Design review: a 63-residue minibinder against an immunity protein domain

The target is the immunity MXAN-0049 protein domain-containing protein from Photobacterium.

Target sequence: MKYYLLESKFIEDEASFSFVEDFNDIEDKSDLSIKYYKKPPLIKVDQVYKQRRMSDVLKTVDYIAHRRLVDVLIANFATGVQFIPVDVDVDGKMYHDYFYMNIFPSYNLLHLSSSQARNYSDYYNSYDFILNMVFDMNKLNKANVNHDFFRVKEYISEVIINEKIKNIIDENNITGVVASPVEII
Starting binder sequence: MSEEIEELLEELEELFEENGEEFKAFVKGGKVEVYWRFPDDRVAFFIDEEEALKDLLEAVKEE

Every structure and every binding outcome below is computed by a prediction model; nothing here has been measured in an assay.

1. Ala44→Leu is the change, made on the starting design, which serves as the first baseline. Ala44 sits in the binder's third strand and makes only marginal contact with Phe83, Ile84 and Pro85 of the target. The Ala44→Leu mutant shows much poorer predicted binding, and the baseline stands. The model no longer places the binder with confidence, so there are no new contacts to read. A likely reason is size: leucine is bulkier than alanine, and this close to the target strand there may be no room for it.

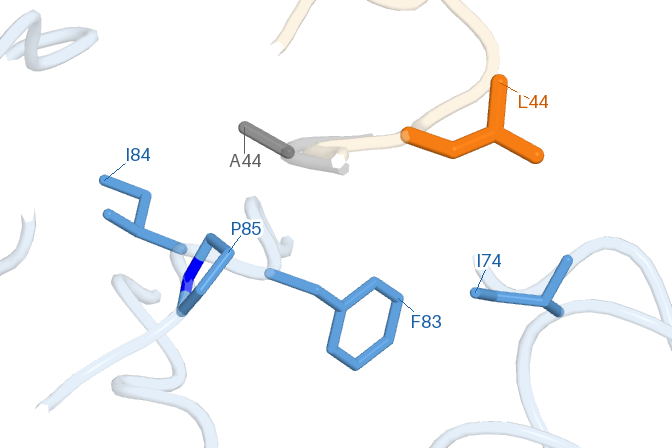
Ala44→Leu laid onto the baseline's pose, with the old side chain in gray, the new one in orange and target residues Ile74, Phe83, Ile84 and Pro85 in blue. Throughout, dashed lines are the polar contacts of just the one model drawn; only those that persist from model to model count as bonds in the text.

2. Here Leu56→Glu is examined. Leu56 lies on the binder's second helix, where it rests against the target's Ile34. Predicted binding is greatly diminished by the change, and the baseline is kept. Again the model gives no trustworthy placement, so the fate of the glutamate is unknown. The swap puts a negative charge where a greasy side chain meets a greasy target residue, and that mismatch probably contributes.

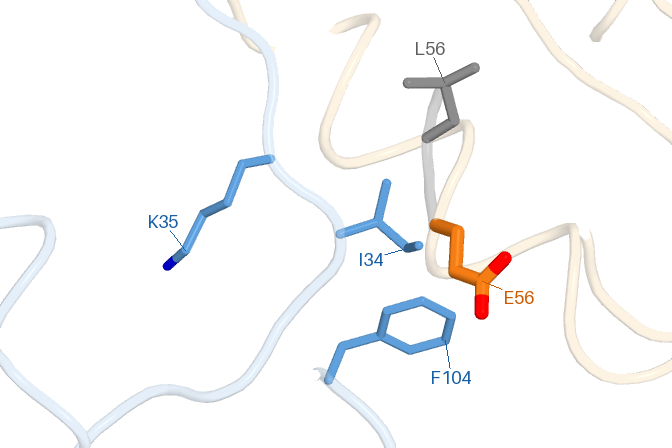
Leu56→Glu laid onto the baseline's pose, near target residues Ile34, Lys35 and Phe104.

3. The next mutant carries Arg42→Tyr. Arg42, in the binder's third strand, does several jobs at once: it lies against the target's Pro40, Pro85 and His96, hydrogen-bonds to the backbone of Val86, and forms a salt bridge with Asp87. The mutant probably binds much less strongly, by the model's estimate, and the baseline is unchanged. No reliable pose comes back. Tyrosine can still pack and hydrogen-bond, but it has no positive charge to offer Asp87, which is a plausible cause of the loss.

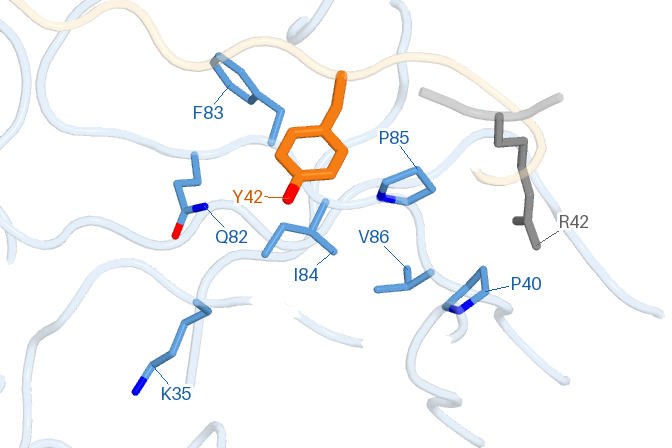
Arg42→Tyr laid onto the baseline's pose, among target residues Lys35, Pro40, Gln82, Phe83, Ile84, Pro85 and Val86.

4. Mutation: Arg42→Phe, at the same position and against the same set of contacts with target residues Pro40, Pro85, Val86, His96 and Asp87. Predicted binding call: greatly weakened relative to the baseline, which stays in place. The complex is once more left without a dependable pose. Phenylalanine keeps an aromatic surface for the prolines but can supply neither the salt bridge nor a side-chain hydrogen bond, so packing alone probably does not replace the arginine.

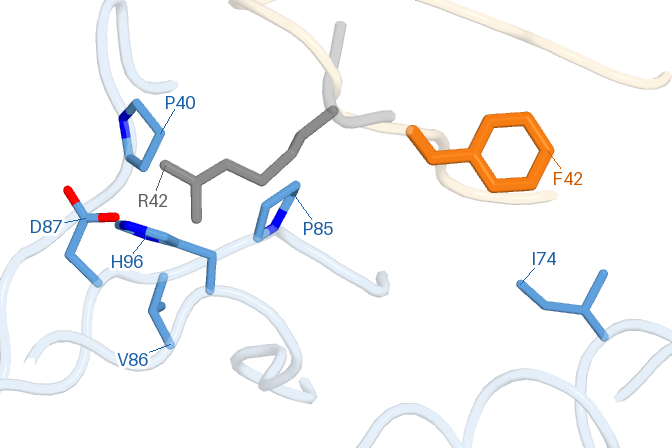
Arg42→Phe laid onto the baseline's pose, with target residues Pro40, Ile74, Pro85, Val86, Asp87 and His96.

5. Phe46→Lys changes another residue of the binder's third strand. In the baseline, Phe46 lies against the target's Gln82. The change is predicted to be strongly unfavorable for binding, and the baseline does not move. The model cannot settle on a pose, so any contacts of the lysine remain unknown. Lysine gives up the flat aromatic ring and brings in a charge, and either could account for the loss.

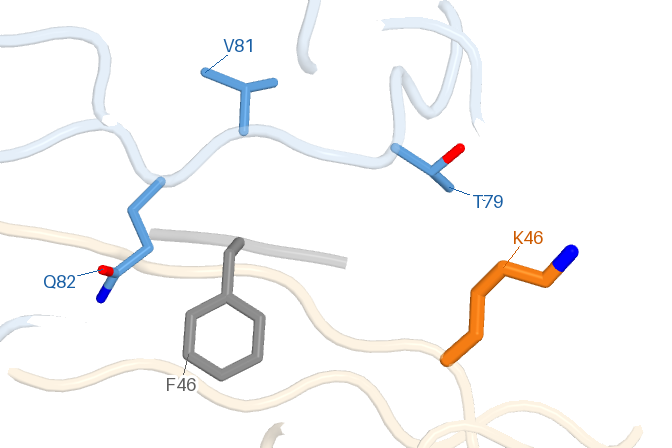
Phe46→Lys laid onto the baseline's pose, near target residues Thr79, Val81 and Gln82.

6. Asp55→Gln is on the binder's second helix, one position before Leu56. Asp55 touches the target's Ile34 and makes no hydrogen bond there. Computed for Asp55→Gln: tighter binding to the target. The mutant becomes the new baseline. Gln55 now packs on Ser33 as well as Ile34, and its side chain hydrogen-bonds to the backbone of Ile34. Elsewhere, the binder's Phe38 gains contact with target Ile84, and Arg42 gains a hydrogen bond to the backbone of His96. On the other side of the ledger, binder Glu21 no longer packs on target Tyr36, and binder Asp40 comes near the like-charged Asp87. Glutamine's longer, uncharged, polar side chain probably suits this loop better than aspartate.

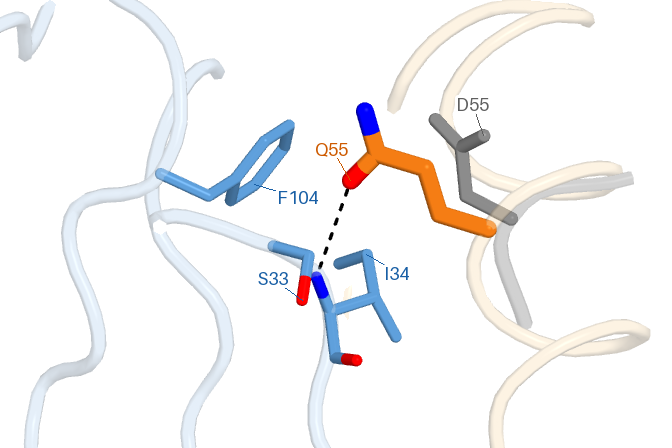
Asp55→Gln beside target residues Ser33, Ile34 and Phe104.

7. Gln55→Asn tests the position again, now from the new baseline, where Gln55 packs on target Ser33 and Ile34 and hydrogen-bonds to the backbone of Ile34. The Gln55→Asn mutant shows much poorer predicted binding, so glutamine stays. Asn55 keeps only the packing on Ile34. The binder's Phe38 also loses Ile84, while Arg42 trades its hydrogen bond to the His96 backbone for one to the His96 side chain. Asparagine has the same amide group on a shorter side chain, so reach is the likely problem.

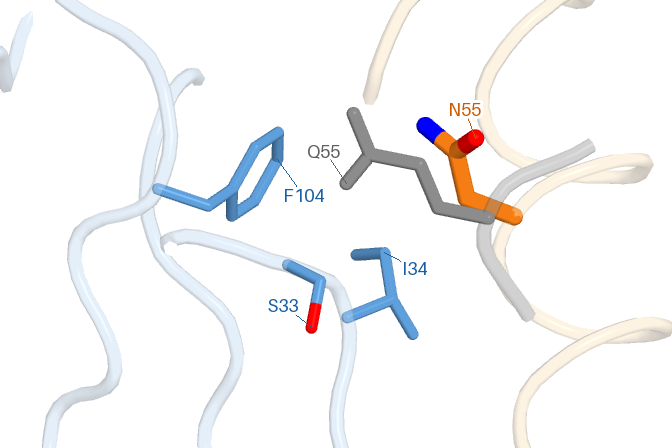
Gln55→Asn beside target residues Ser33, Ile34 and Phe104.

8. Here Phe46→Ile is examined. In the current baseline, Phe46 packs on both Ile34 and Gln82 of the target. Predicted binding is greatly diminished by the change, and phenylalanine is retained. Ile46 still touches the same two target residues, so the local contacts do not explain the size of the drop. Further off, the binder's Phe38 loses Ile84 and Gln55 loses Ser33, while Ile47 gains Ile74. One possibility is that isoleucine, lacking an aromatic ring, covers this patch less well.

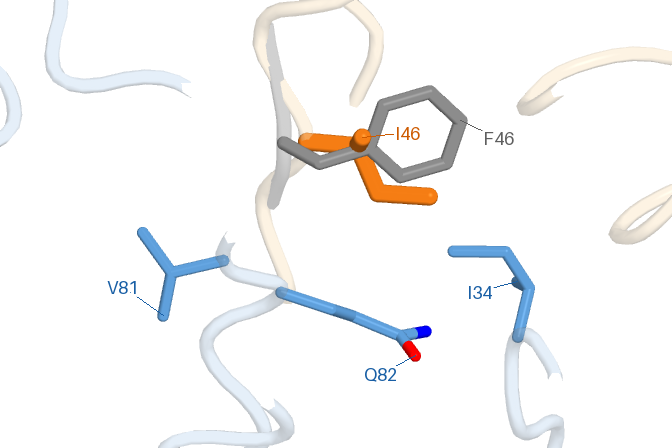
Phe46→Ile beside target residues Ile34, Val81 and Gln82.

9. Phe46→Trp keeps an aromatic side chain at this position but makes it larger. The starting point is the same: Phe46 against target Ile34 and Gln82. The mutant probably binds much less strongly in the model's view, and the baseline holds. Trp46 still packs on Gln82 but no longer on Ile34. Two other binder contacts go as well, Phe38 with Ile84 and Ala52 with Phe104. The bulkier ring system may simply fit poorly where phenylalanine fits.

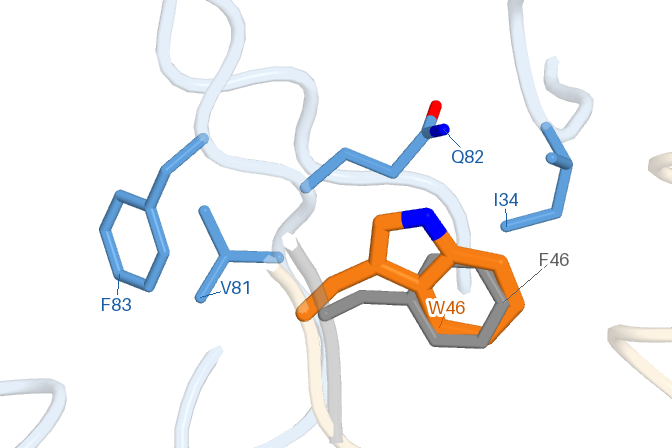
Phe46→Trp beside target residues Ile34, Val81, Gln82 and Phe83.

10. Mutation: Gln55→Leu, which replaces the side chain that packs on target Ser33 and Ile34 and hydrogen-bonds to the Ile34 backbone. Predicted binding call: weakened relative to the baseline, though less severely than with asparagine. Glutamine remains. Leu55 packs on Ile34 and picks up Phe104, but loses Ser33 and the hydrogen bond. Some distant contacts shift too, including the loss of Phe38 on Ile84. Leucine cannot hydrogen-bond through its side chain, and its extra greasy contact apparently does not make up for that.

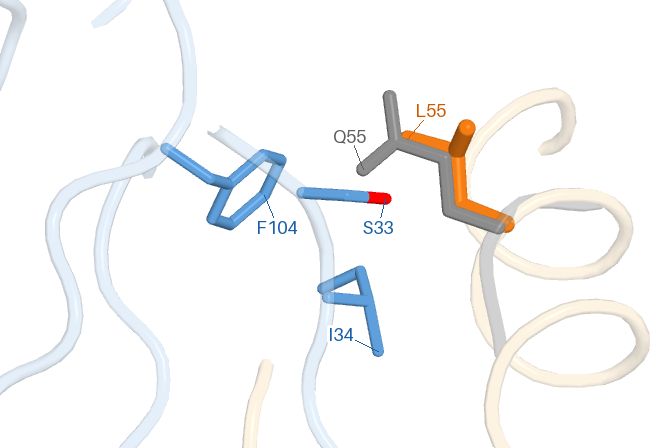
Gln55→Leu beside target residues Ser33, Ile34 and Phe104.

11. Phe45→Val shortens a residue in the binder's third strand. Phe45 packs on the target's Ile74, and its backbone pairs by hydrogen bonding with the backbone of Phe83. The change is predicted to be favorable for binding, and the mutant, which also carries Gln55, becomes the new baseline. Val45 makes the same contacts as before: Ile74 through the side chain, Phe83 through the backbone. The contacts therefore do not explain the gain. Valine is smaller and branched next to the backbone, a shape that generally favors strands, and that may help.

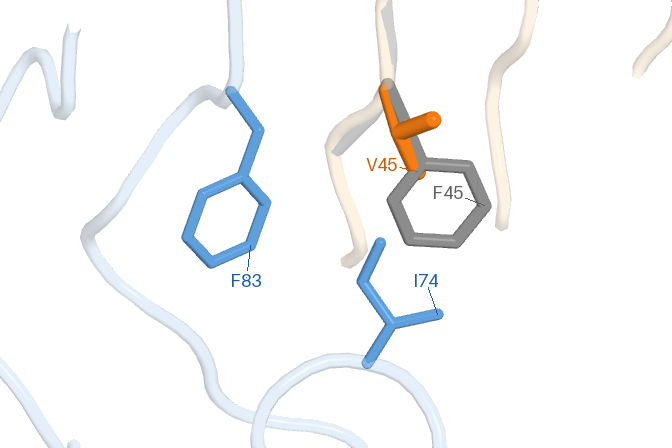
Phe45→Val beside target residues Ile74 and Phe83.

12. Phe16→Leu moves to the binder's first helix, where Phe16 packs on the target's Tyr36. Computed for Phe16→Leu: much weaker binding to the target. The baseline is unchanged. Leu16 still packs on Tyr36, but the binder's Phe38 loses Ile84 and Arg42 loses its hydrogen bond to the His96 backbone. Leucine is greasy but not aromatic, so it probably makes a poorer partner for a tyrosine ring.

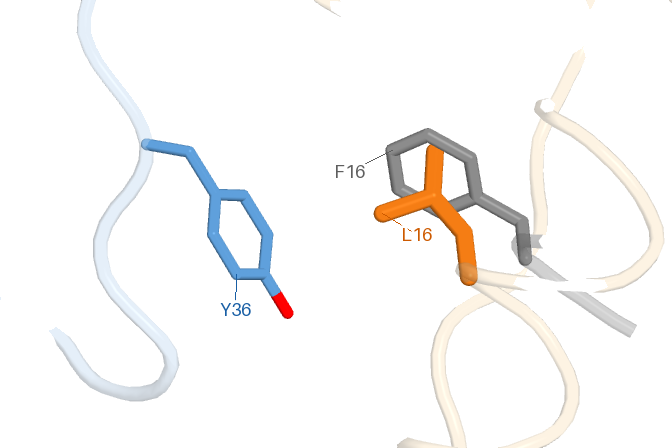
Phe16→Leu beside target residue Tyr36.

13. Ile47→Gln changes a third-strand residue of the binder that packs on the target's Ile74 and Phe77. The Ile47→Gln mutant shows poorer predicted binding, and isoleucine stays. Gln47 keeps both packing contacts and even adds a side-chain hydrogen bond to the backbone of Ile74. Against that, the binder's Ala52 loses Ile34 and Phe104, and Lys31 loses Thr79. A polar side chain between two hydrophobic target residues probably costs more than one new hydrogen bond returns.

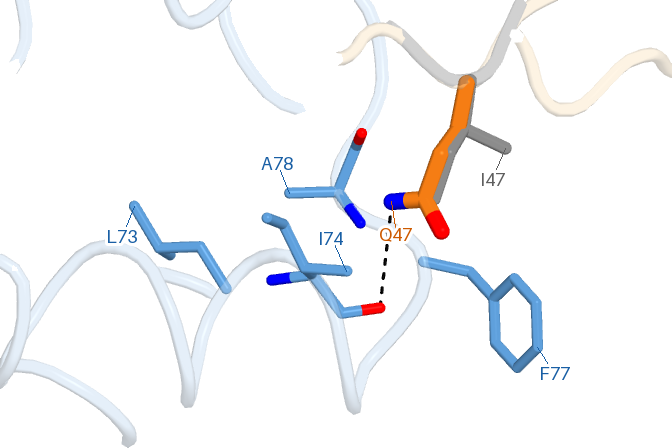
Ile47→Gln beside target residues Leu73, Ile74, Phe77 and Ala78.

14. Here Arg42→Leu is examined. In the current baseline, Arg42 packs on target Pro40, Pro85 and His96, hydrogen-bonds to the backbones of Val86 and His96, and pairs with Asp87. Predicted binding is greatly diminished by the change, and arginine is kept. The model offers no pose firm enough to interpret. As with tyrosine and phenylalanine, the positive charge facing Asp87 is gone, and that is the simplest reading shared by all three.

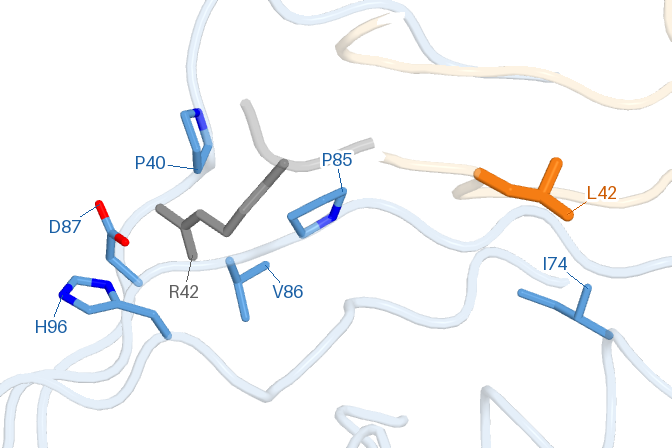
Arg42→Leu laid onto the baseline's pose, with target residues Pro40, Ile74, Pro85, Val86, Asp87 and His96.

15. Ala52→Pro is on the binder's second helix, where Ala52 packs on the target's Ile34 and Phe104. The mutant probably binds much less strongly, according to the model, and the baseline remains. Pro52 still touches both target residues, and the only listed loss is the binder's Phe38 on Ile84. The trouble may lie in the binder itself, since proline restricts the backbone and often disturbs helices.

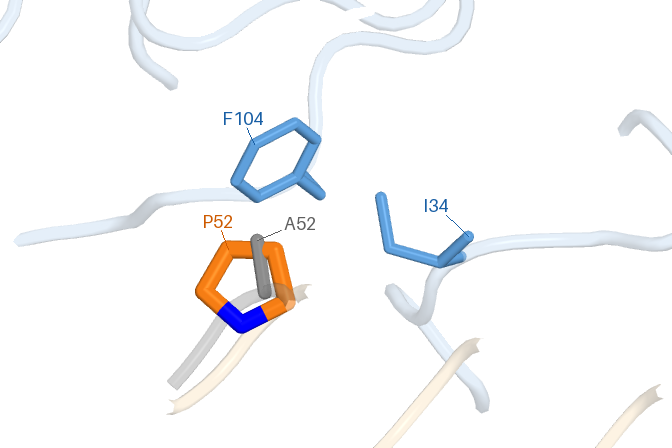
Ala52→Pro beside target residues Ile34 and Phe104.

16. Mutation: Phe16→Trp, again at the first-helix residue that packs on target Tyr36. Predicted binding call: greatly weakened relative to the baseline, so phenylalanine stays. Trp16 now makes only slight contact with Tyr36. The binder's Leu56 moves onto Tyr36 instead, and Phe38 loses Ile84. Tryptophan is aromatic but larger, and its size probably prevents the snug contact that phenylalanine makes.

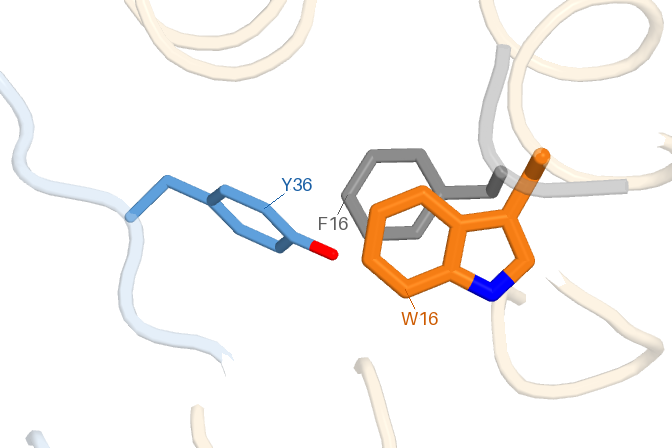
Phe16→Trp beside target residue Tyr36.

The overall best design is therefore the baseline carrying Asp55→Gln + Phe45→Val, predicted to bind far better than the starting design.

Final binder sequence: MSEEIEELLEELEELFEENGEEFKAFVKGGKVEVYWRFPDDRVAVFIDEEEALKQLLEAVKEE

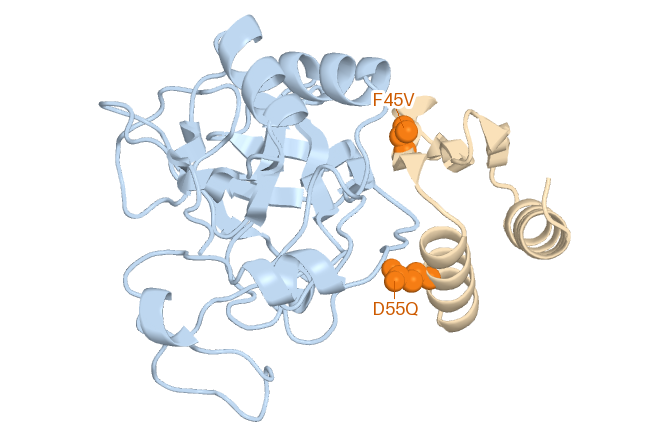
The whole final complex, with the target in pale blue, the binder in pale orange and the side chains that differ from the start as orange spheres.

What the predictions favor for this target is a binder that meets three regions with different chemistry. At the target's Pro40, Pro85 and Asp87, position 42 of the binder wants arginine: tyrosine, phenylalanine and leucine all lose heavily, so a greasy or aromatic stand-in is best avoided. At Tyr36, position 16 wants phenylalanine, with leucine and tryptophan both far worse. Phenylalanine is also preferred at position 46, against Ile34 and Gln82, over lysine, isoleucine and tryptophan.

Along the loop at Ser33 and Ile34, position 55 wants a side chain that is uncharged, long enough and able to hydrogen-bond. Glutamine beats aspartate, asparagine and leucine there. Nearby, the predictions favor keeping Leu56 greasy and Ala52 free of proline, though each rests on a single mutant.

On the third strand, small or modest side chains do best beside the target's edge: alanine at 44 rather than leucine, and valine at 45 rather than phenylalanine, the latter for reasons the contacts leave open. Position 47 favors isoleucine over glutamine against Ile74 and Phe77. Binder residues Asn19, Glu21 and Asp48 also make hydrogen bonds in the final model, but no change tests them, so their importance remains an open question.